Side-chain edits in a minibinder against a flavin reductase-like protein

Target, a flavin reductase-like protein from Eubacteriales (possibly one domain of it): MNYDGLSKLGYGVYLVGAPDGKGGGNALLANLVMQVSSEPLMACVCIGKENLTHDQIAAAGKFNISVVGEMADMEFLQLFGFSSGRDTDKLAQTENRDYNGFPTVVQNCVALLECEVTGQTDCGASTVYFANVLSTRTLAPGKAMTSAYYHDVMEGKASQKAPAWAARYEK

Starting binder, a 74-residue minibinder: GESEAEEVIELIKKRNPDVSEEALDAFKLVMEDPSKATLEDVDLAIEALETVADLVSKEFLKKFAKLVYEVWKQ

Structure prediction before any mutation:
């Protein structure tokens, strides 16, 4: 199959955070995030089932979205990656602040959304979580990072476990 | 430092001649003494700097974000 068409889908770059069940938080670098409704205000996130964040969102019924800005460098992004979420406490290494009742990454991010899960859909390797957006706020000035910026300007590569991995590596 | 903040203030005034003195004072306070800035000062400073974000370096934006974080963790 020619996967080149999938690489033309446009995405932002986000950190999806959730409570870790121990009084702290965790975050996953993700690009499958979108607004799905203006009334009520709703968003969704698509999270791979192998990621720890997947289980944490399911358990907590809530998550936050930190919108990554173009000021982020590769070292920062690589800290989070799109890999399986069973790894250790990445968030503690960042500038973070409590939102929605748990520590959330604010470093290198231009906006933050606090979300409450209203439903989910099984997508095979991933789950889509639908959520009410309880609040939004600007964290810093500057442009939000896009997948195009990540790949074309920063020369970033998808991880082997990222949702778009097959399309990137089969070229 | 302080001269860097004054240079950016002049860019803000040039791009947005109607910017309030309150917003400029808030931006200057966050840049020069974040320990005295409030959360409202941060919101005003972000709005002011947003108007010229395309004219300043990413290094400056990162510096500003660290000063904002100093206010937030108080």
């Amino acid at each position: 199959m020619n996967y080149d068409g999938l690489s033309k889908l446009g995405y932002g770059v986000y950190l999806v955070g959730a409570p870790d069940g121990k009084g702290g938080g965790n975050a996953l670098l993700a690009n499958l995030v979108m607004q799905v409704s203006s009334e009520p205000l709703m968003a969704c996130v698509c999270i791979g089932k192998e990621n720890l964040t997947h289980d944490q969102i399911a358990a907590a019924g809530k998550f936050n979205i930190s919108v990554v800005g173009e000021m982020a460098d590769m070292e920062f992004l690589q800290l989070f990656g799109f890999s399986s979420g069973r790894d250790t406490d990445k968030l503690a290494q960042t500038e973070n602040r409590d939102y929605n009742g748990f520590p959330t990454v604010v470093q290198n991010c231009v906006a933050l959304l606090e979300c409450e899960v209203t439903g989910q859909t099984d997508c095979g390797a991933s789950t889509v979580y639908f959520a009410n957006v309880l609040s939004t706020r600007t964290l810093a000035p500057g442009k939000a990072m896009t997948s195009a910026y990540y790949h074309d300007v920063m020369e970033g590569k998808a991880s082997q476990k990222a949702p778009a991995w097959a399309a990137r590596y089969e070229k | 430092g302080e001269s860097e903040a004054e240079e950016v203030i002049e860019l803000i005034k040039k791009r947005n001649p109607d910017v309030s003195e309150e917003a400029l004072d808030a931006f200057k306070l966050v840049m020069e003494d974040p320990s005295k800035a409030t959360l409202e000062d941060v919101d005003l400073a972000i709005e002011a700097l947003e108007t010229v974000a395309d004219l300043v370096s990413k290094e400056f934006l990162k510096k500003f974000a660290k000063l904002v974080y100093e206010v937030w963790k108080q």

The site on the target comprised loop residues Glu70, Met71, Asp73, Glu95, Val106, Asn108 and Leu139 to Gly142, strand residues Asn96, Arg97 and Thr138, and the helical Tyr149. All structures and outcomes below were computed, and no binding was measured. Each mutant was built on the current lead and compared with it. The first lead was the starting design, which could not be placed reliably on the target.

Mutant 1. Relative to the starting design, Leu49 to Ala in binder helix 3 was predicted to favor complex formation. The binder now took up a defined position, with Ala49 against the target's Pro141. The small methyl group may have let the helix approach the proline ring more closely than leucine allowed, although there was no reliable earlier complex for comparison. This mutant became the current lead.

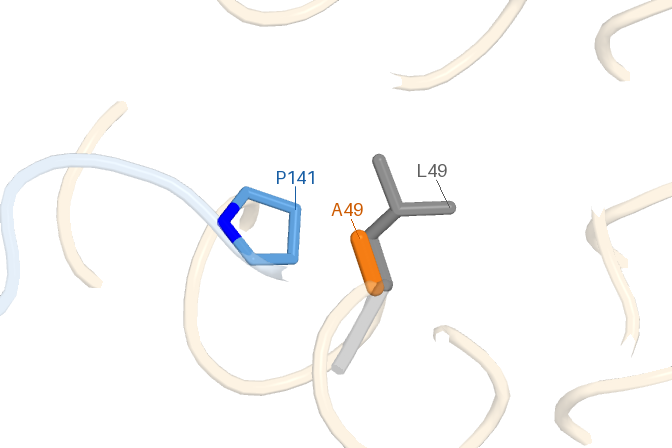
Leu49 to Ala beside target Pro141, with the old side chain in gray, the new one in orange and target residues in blue. Throughout, dashed lines are the polar contacts of just the one model drawn; a bond that most other predictions lack is treated as absent in the text.

Mutant 2. With Lys62 to Ala and Tyr69 to Trp, both in helix 4, predicted binding worsened sharply. In the lead, Lys62 lay against target Met71 and formed a salt bridge with Asp73. Tyr69 rested on target Glu95, Asn96 and Val106 and hydrogen-bonded to the Asn96 backbone. The mutant had no dependable binding position. Alanine could not supply the salt bridge and tryptophan may have been too bulky, but the two effects could not be separated. Neither edit was kept.

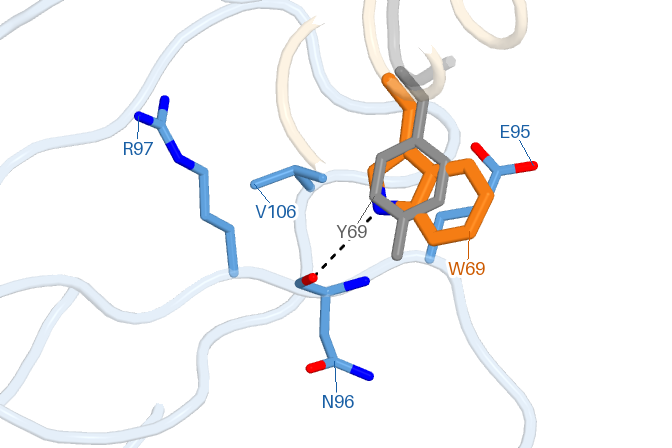
Tyr69 to Trp, with target Glu95, Asn96, Arg97 and Val106.

Mutant 3. The binder carrying Phe64 to Asp in helix 4 was expected to bind far less avidly than the current lead. Phe64 had contacted target Pro141, and without it the complex was no longer well defined. Aromatic rings pair well with proline, whereas aspartate probably put a poorly hydrated charge in a nonpolar patch and may also have destabilized the binder itself. Phe64 was retained.

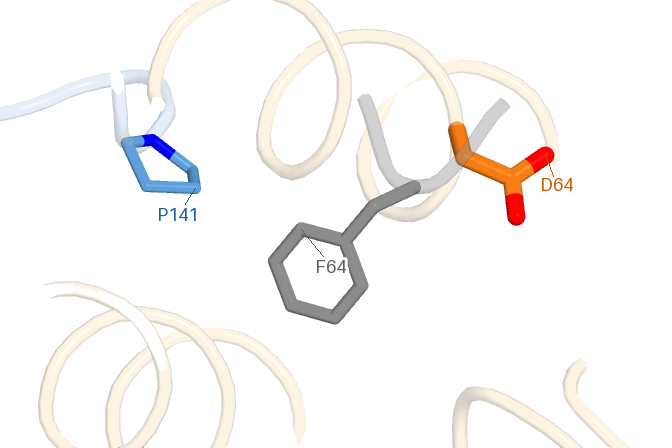
Phe64 to Asp near target Pro141, with the mutant superimposed on the earlier design's pose.

Mutant 4. For Ala49 to Arg, Glu50 to Val and Tyr69 to Leu together, the predicted outcome was a large loss of affinity. Ala49 and Glu50 in helix 3 had both touched target Pro141, and Glu50 had hydrogen-bonded to the Gly142 backbone. No reliable complex remained. Arginine may have crowded the proline, valine could not accept the hydrogen bond, and leucine lacked the ring that Tyr69 had laid on the target. Any of these could have contributed, and all were discarded.

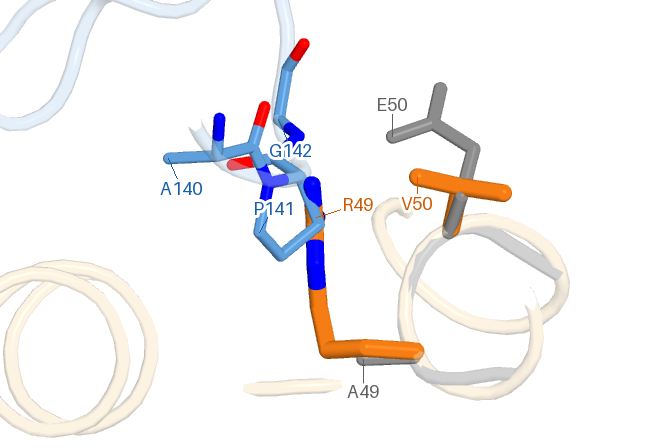
Glu50 to Val and Ala49 to Arg near target Ala140, Pro141 and Gly142, with the mutant superimposed on the earlier design's pose.

Mutant 5. Of the current lead and the Lys58 to Glu mutant, the better predicted binder was the lead, by a wide margin. Lys58, in helix 4, had contacted target Glu70 and Tyr149 and formed a salt bridge with Glu70. After the charge reversal, the binder could not be positioned with any certainty. Repulsion between the new carboxylate and Glu70 was a likely cause. The edit was dropped.

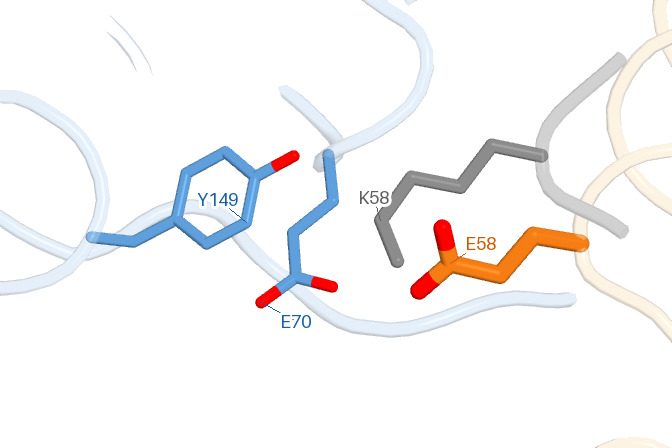
Lys58 to Glu, with target Glu70 and Tyr149.

Mutant 6. Relative to the current lead, Glu50 to Ala was predicted to disfavor complex formation. The binding position again became uncertain, though the setback was smaller than in the preceding mutants. Glutamate had offered methylene groups to target Pro141 and a hydrogen-bond acceptor to the Gly142 backbone. Alanine had neither the reach nor the acceptor, which suggested that this hold on the loop mattered. Glu50 stayed.

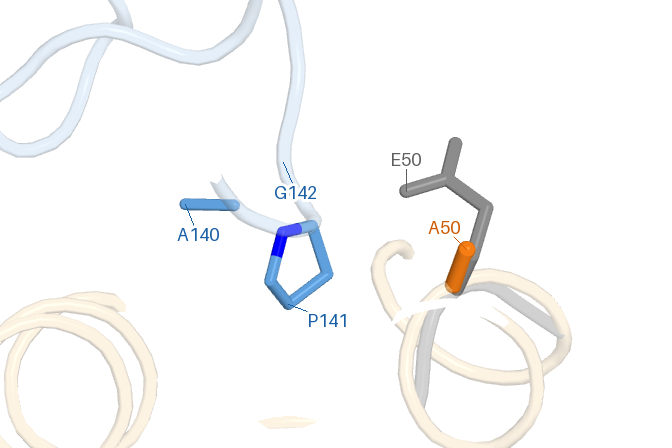
Glu50 to Ala, with target Ala140, Pro141 and Gly142.

Mutant 7. With Ile46 to Tyr and Lys62 to Tyr, modelled binding became much worse. Ile46, in helix 3, had fitted against target Thr138 and Ala140, while Lys62 had engaged Met71 and Asp73. The mutant lacked a credible binding position. A tyrosine may have been too large for the space at 46, and one at 62 removed the charge paired with Asp73, but neither was tested alone. The lead was unchanged.

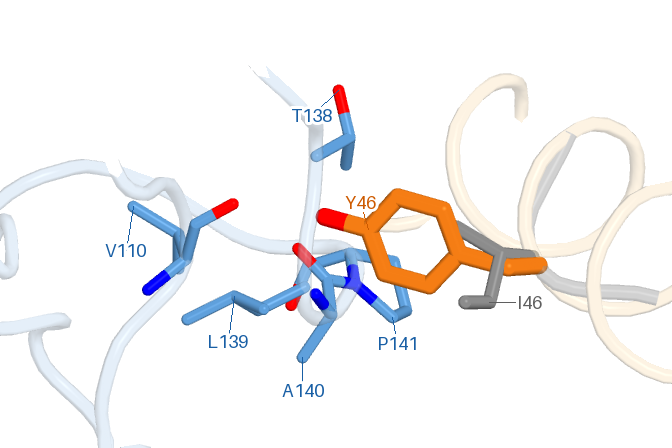
Ile46 to Tyr near target Val110 and Thr138 to Pro141, with the mutant superimposed on the earlier design's pose.

Mutant 8. The binder carrying Glu50 to Asp, Ala53 to Tyr and Leu61 to Phe was expected to bind much less avidly than the current lead. All the original residues, from helices 3 and 4, had bordered target Pro141, and the mutant no longer docked convincingly. The added rings may have overfilled the space around the proline, and the shorter aspartate may have fallen short of Gly142. The individual contributions were unresolved, and none of the edits was kept.

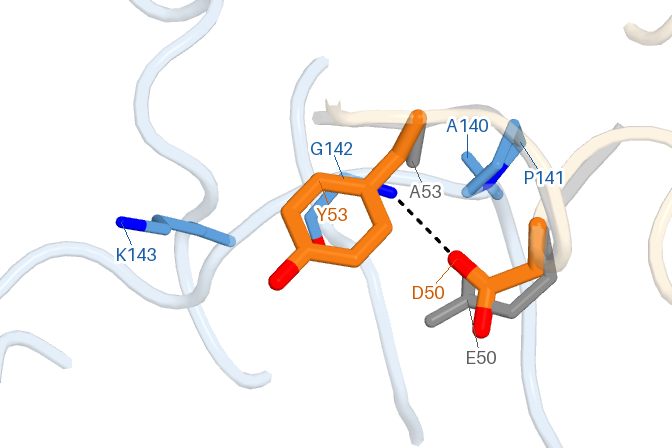
Glu50 to Asp and Ala53 to Tyr, with target Ala140, Pro141, Gly142 and Lys143.

Mutant 9. For Tyr69 to Lys, the predicted outcome was a steep drop in affinity. The contacts with target Glu95, Asn96 and Val106 gave way to an ill-defined complex. Although lysine could in principle pair with Glu95 or donate a hydrogen bond, its flexible chain was apparently a poor substitute for a flat ring. Tyr69 was retained.

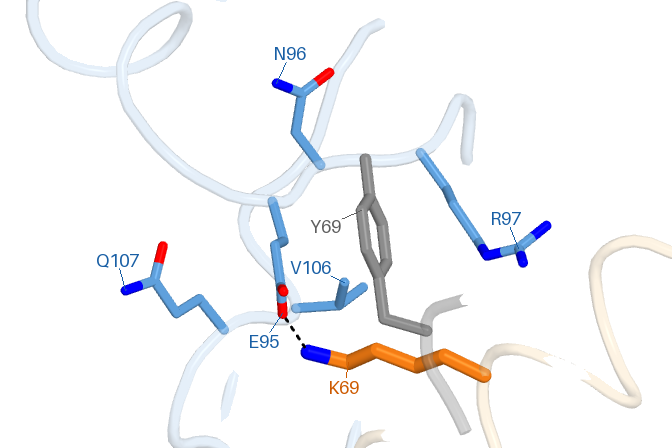
Tyr69 to Lys, with target Glu95, Asn96, Arg97, Val106 and Gln107.

Mutant 10. Between the current lead and the Leu39 to Glu mutant, the prediction strongly favored the mutant. Leu39, in helix 3, had made no consistent contact with the target, whereas Glu39 formed a salt bridge with target Arg97. The gain probably came from adding a complementary charge at the edge of the interface without giving up an existing contact. This mutant became the current lead.

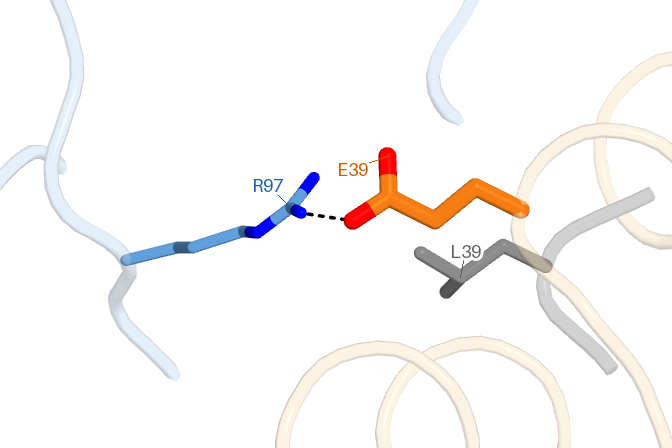
Leu39 to Glu, with target Arg97.

Mutant 11. Relative to the current lead, Lys58 to Asn was predicted to leave complex formation essentially unaffected. In this lead, Lys58 lay against target Glu70 and hydrogen-bonded to Tyr149. Asn58 instead hydrogen-bonded to the Glu70 backbone and touched Met71, apparently an even trade. Taken with mutant 5, this suggested that position 58 did not need a positive charge but tolerated a negative one poorly. The edit was not carried forward.

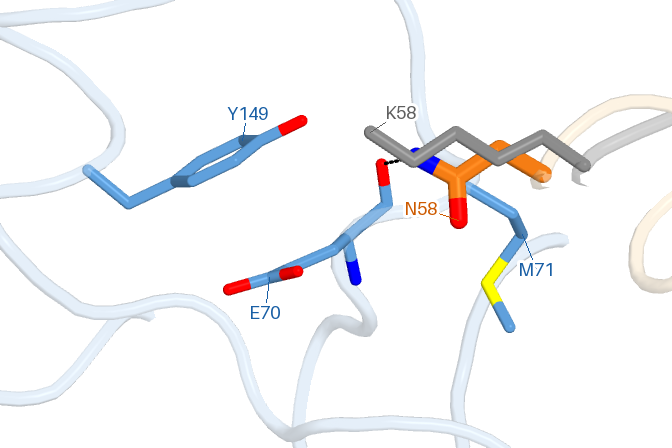
Lys58 to Asn, with target Glu70, Met71 and Tyr149.

Mutant 12. With Tyr69 to Asp, predicted binding deteriorated greatly. The ring's contacts and its hydrogen bond to the target's Asn96 backbone were gone, and no trustworthy complex was obtained. Aspartate was probably too short to cover Val106 and may have been repelled by Glu95. Since lysine had also fared badly here, loss of the ring was the simplest shared explanation. The lead stood.

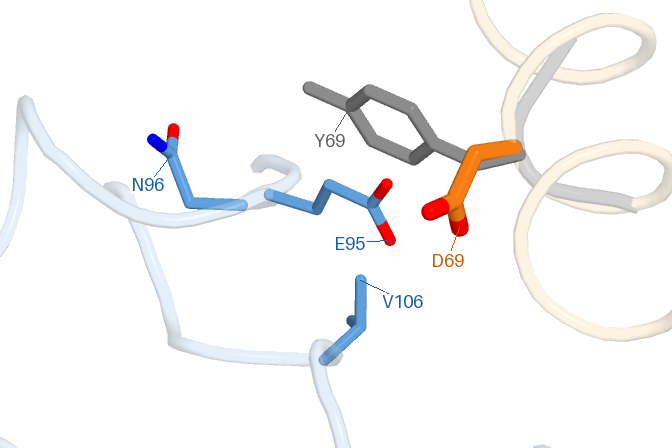
Tyr69 to Asp near target Glu95, Asn96 and Val106, with the mutant superimposed on the earlier design's pose.

Mutant 13. The binder carrying Leu61 to Ile and Tyr69 to Phe was expected to bind more avidly than the current lead. Ile61 kept leucine's contact with target Pro141 and also reached Met71. Phe69 still rested on Glu95, Asn96 and Val106, without the backbone hydrogen bond. Nearby, the binder's Lys58 gained contact with Met71 and lost its hydrogen bond to Tyr149. Closer nonpolar contact around Met71 may have explained the gain, though neither edit was isolated. The tyrosine hydroxyl was evidently dispensable in this combination. Both edits entered the lead.

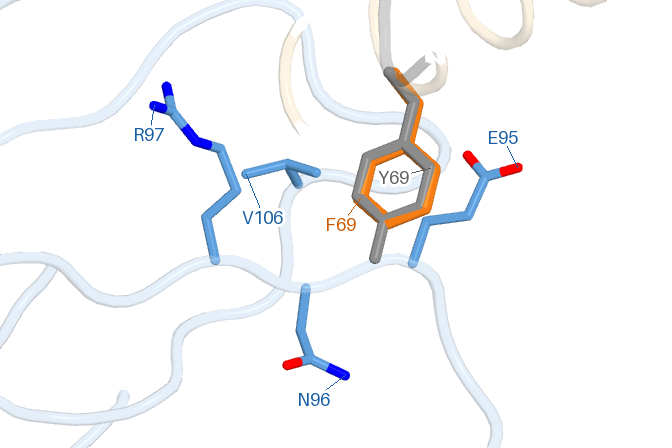
Tyr69 to Phe, with target Glu95, Asn96, Arg97 and Val106.

Mutant 14. For Lys58 to Asn, Ala65 to Ser and Phe69 to Tyr together, the predicted outcome was a gain of affinity. Asn58 kept the contact with target Met71 and hydrogen-bonded to the Glu70 backbone, and Tyr69 restored the hydrogen bond to the Asn96 backbone. In helix 4, Ala65 had only grazed target Ala140, and Ser65 brushed Glu95 as well. The added backbone hydrogen bonds may have helped, but no single edit could be credited, particularly as Asn58 alone had been neutral in an earlier lead. All three were carried forward.

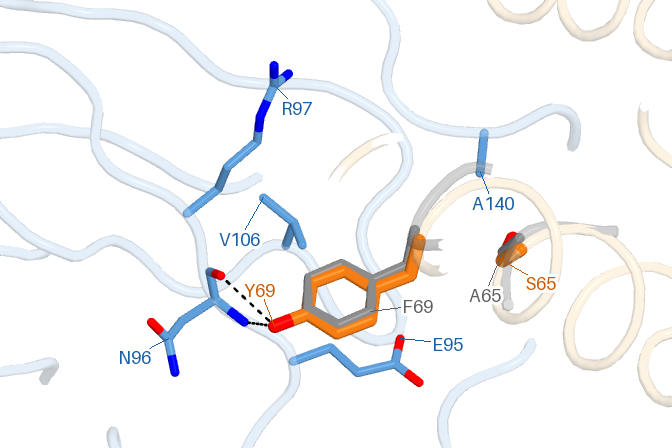
Phe69 to Tyr and Ala65 to Ser, with target Glu95, Asn96, Arg97, Val106 and Ala140.

Mutant 15. Of the current lead and the mutant with Tyr69 to Phe and Lys73 to Gln, neither was clearly the better predicted binder. Phe69 preserved the ring contacts but gave up the hydrogen bond to target Asn96. The binder's Lys73, at the end of helix 4, had no persistent partner, and Gln73 made only glancing contact with Asn96. The ring again seemed to matter more than its hydroxyl, although small opposing effects could have cancelled. Neither edit was adopted.

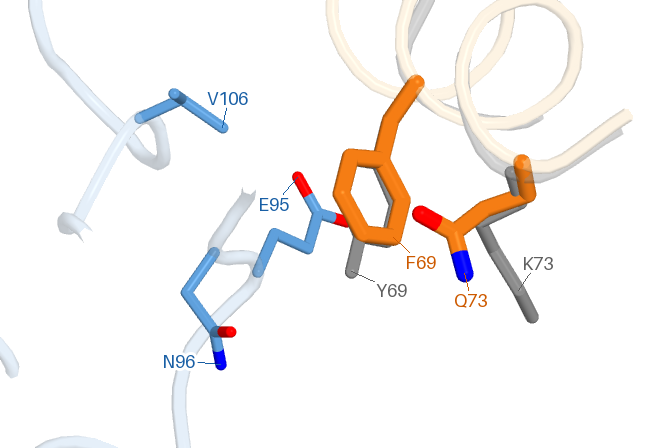
Tyr69 to Phe and Lys73 to Gln, with target Glu95, Asn96 and Val106.

Mutant 16. Relative to the current lead, Trp72 to Glu in helix 4 was predicted to disfavor complex formation strongly. Trp72 had covered target Arg97, Val106 and Leu139. Glu72 stayed against Arg97 and formed a salt bridge with it, but lost contact with Val106 and Leu139. The ion pair apparently could not repay the loss of nonpolar burial, especially as the binder's Glu39 had already provided a partner for Arg97. Trp72 was retained.

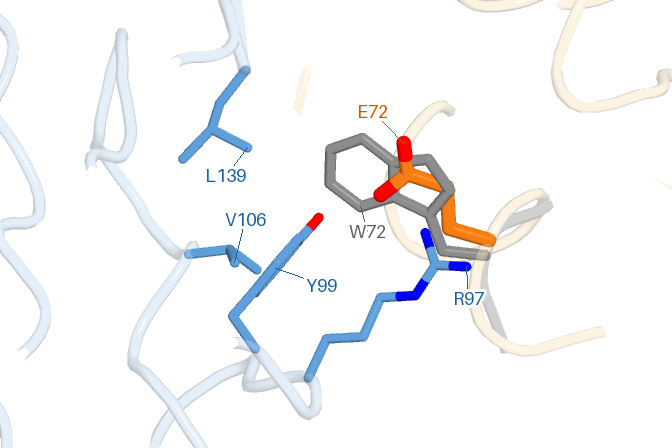
Trp72 to Glu, with target Arg97, Tyr99, Val106 and Leu139.

The best design overall was mutant 14, which had a confidently modelled interface and was predicted to bind far better than the starting design. Its net edits were Leu39 to Glu, Leu49 to Ala, Lys58 to Asn, Leu61 to Ile and Ala65 to Ser.

Final binder: GESEAEEVIELIKKRNPDVSEEALDAFKLVMEDPSKATEEDVDLAIEAAETVADLVSNEFIKKFSKLVYEVWKQ

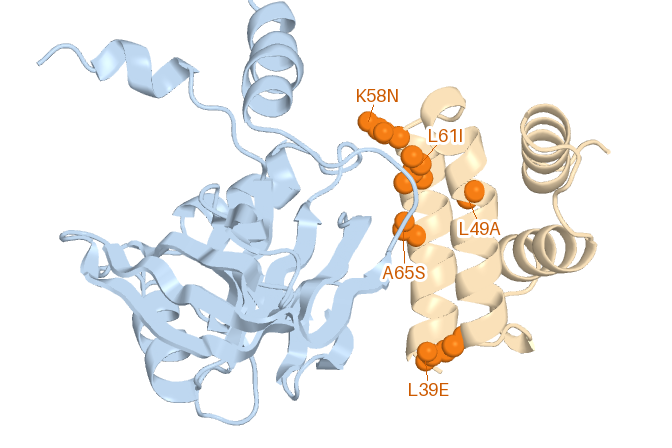
The whole final complex, with the target in pale blue, the binder in pale orange and the side chains that differ from the start as orange spheres.

The predictions favored a binder that enclosed the target's Pro141 loop with helices 3 and 4. This took a small side chain at binder position 49 and an aromatic ring at 64, alongside Ala53, Ile61 and Ile46, the last lying along target residues 138 to 140. Glu50 anchored the loop through the Gly142 backbone. On the adjoining surface, they favored tyrosine or phenylalanine at 69 against target Glu95, Asn96 and Val106, and tryptophan at 72 over Arg97, Val106 and Leu139.

Around these contacts, the predictions favored complementary polar groups: glutamate at 39 for target Arg97, and asparagine or lysine at 58 beside Glu70. The final model also paired binder Lys62 with target Asp73 and binder Lys66 with target Glu95, although neither lysine was edited alone. The predictions argued against an acid at 58, shortening Glu50 to alanine, and trading the rings at 64, 69 or 72 for charged side chains. Extra bulk around the Pro141 loop also appeared best avoided, though that evidence came mostly from combined edits.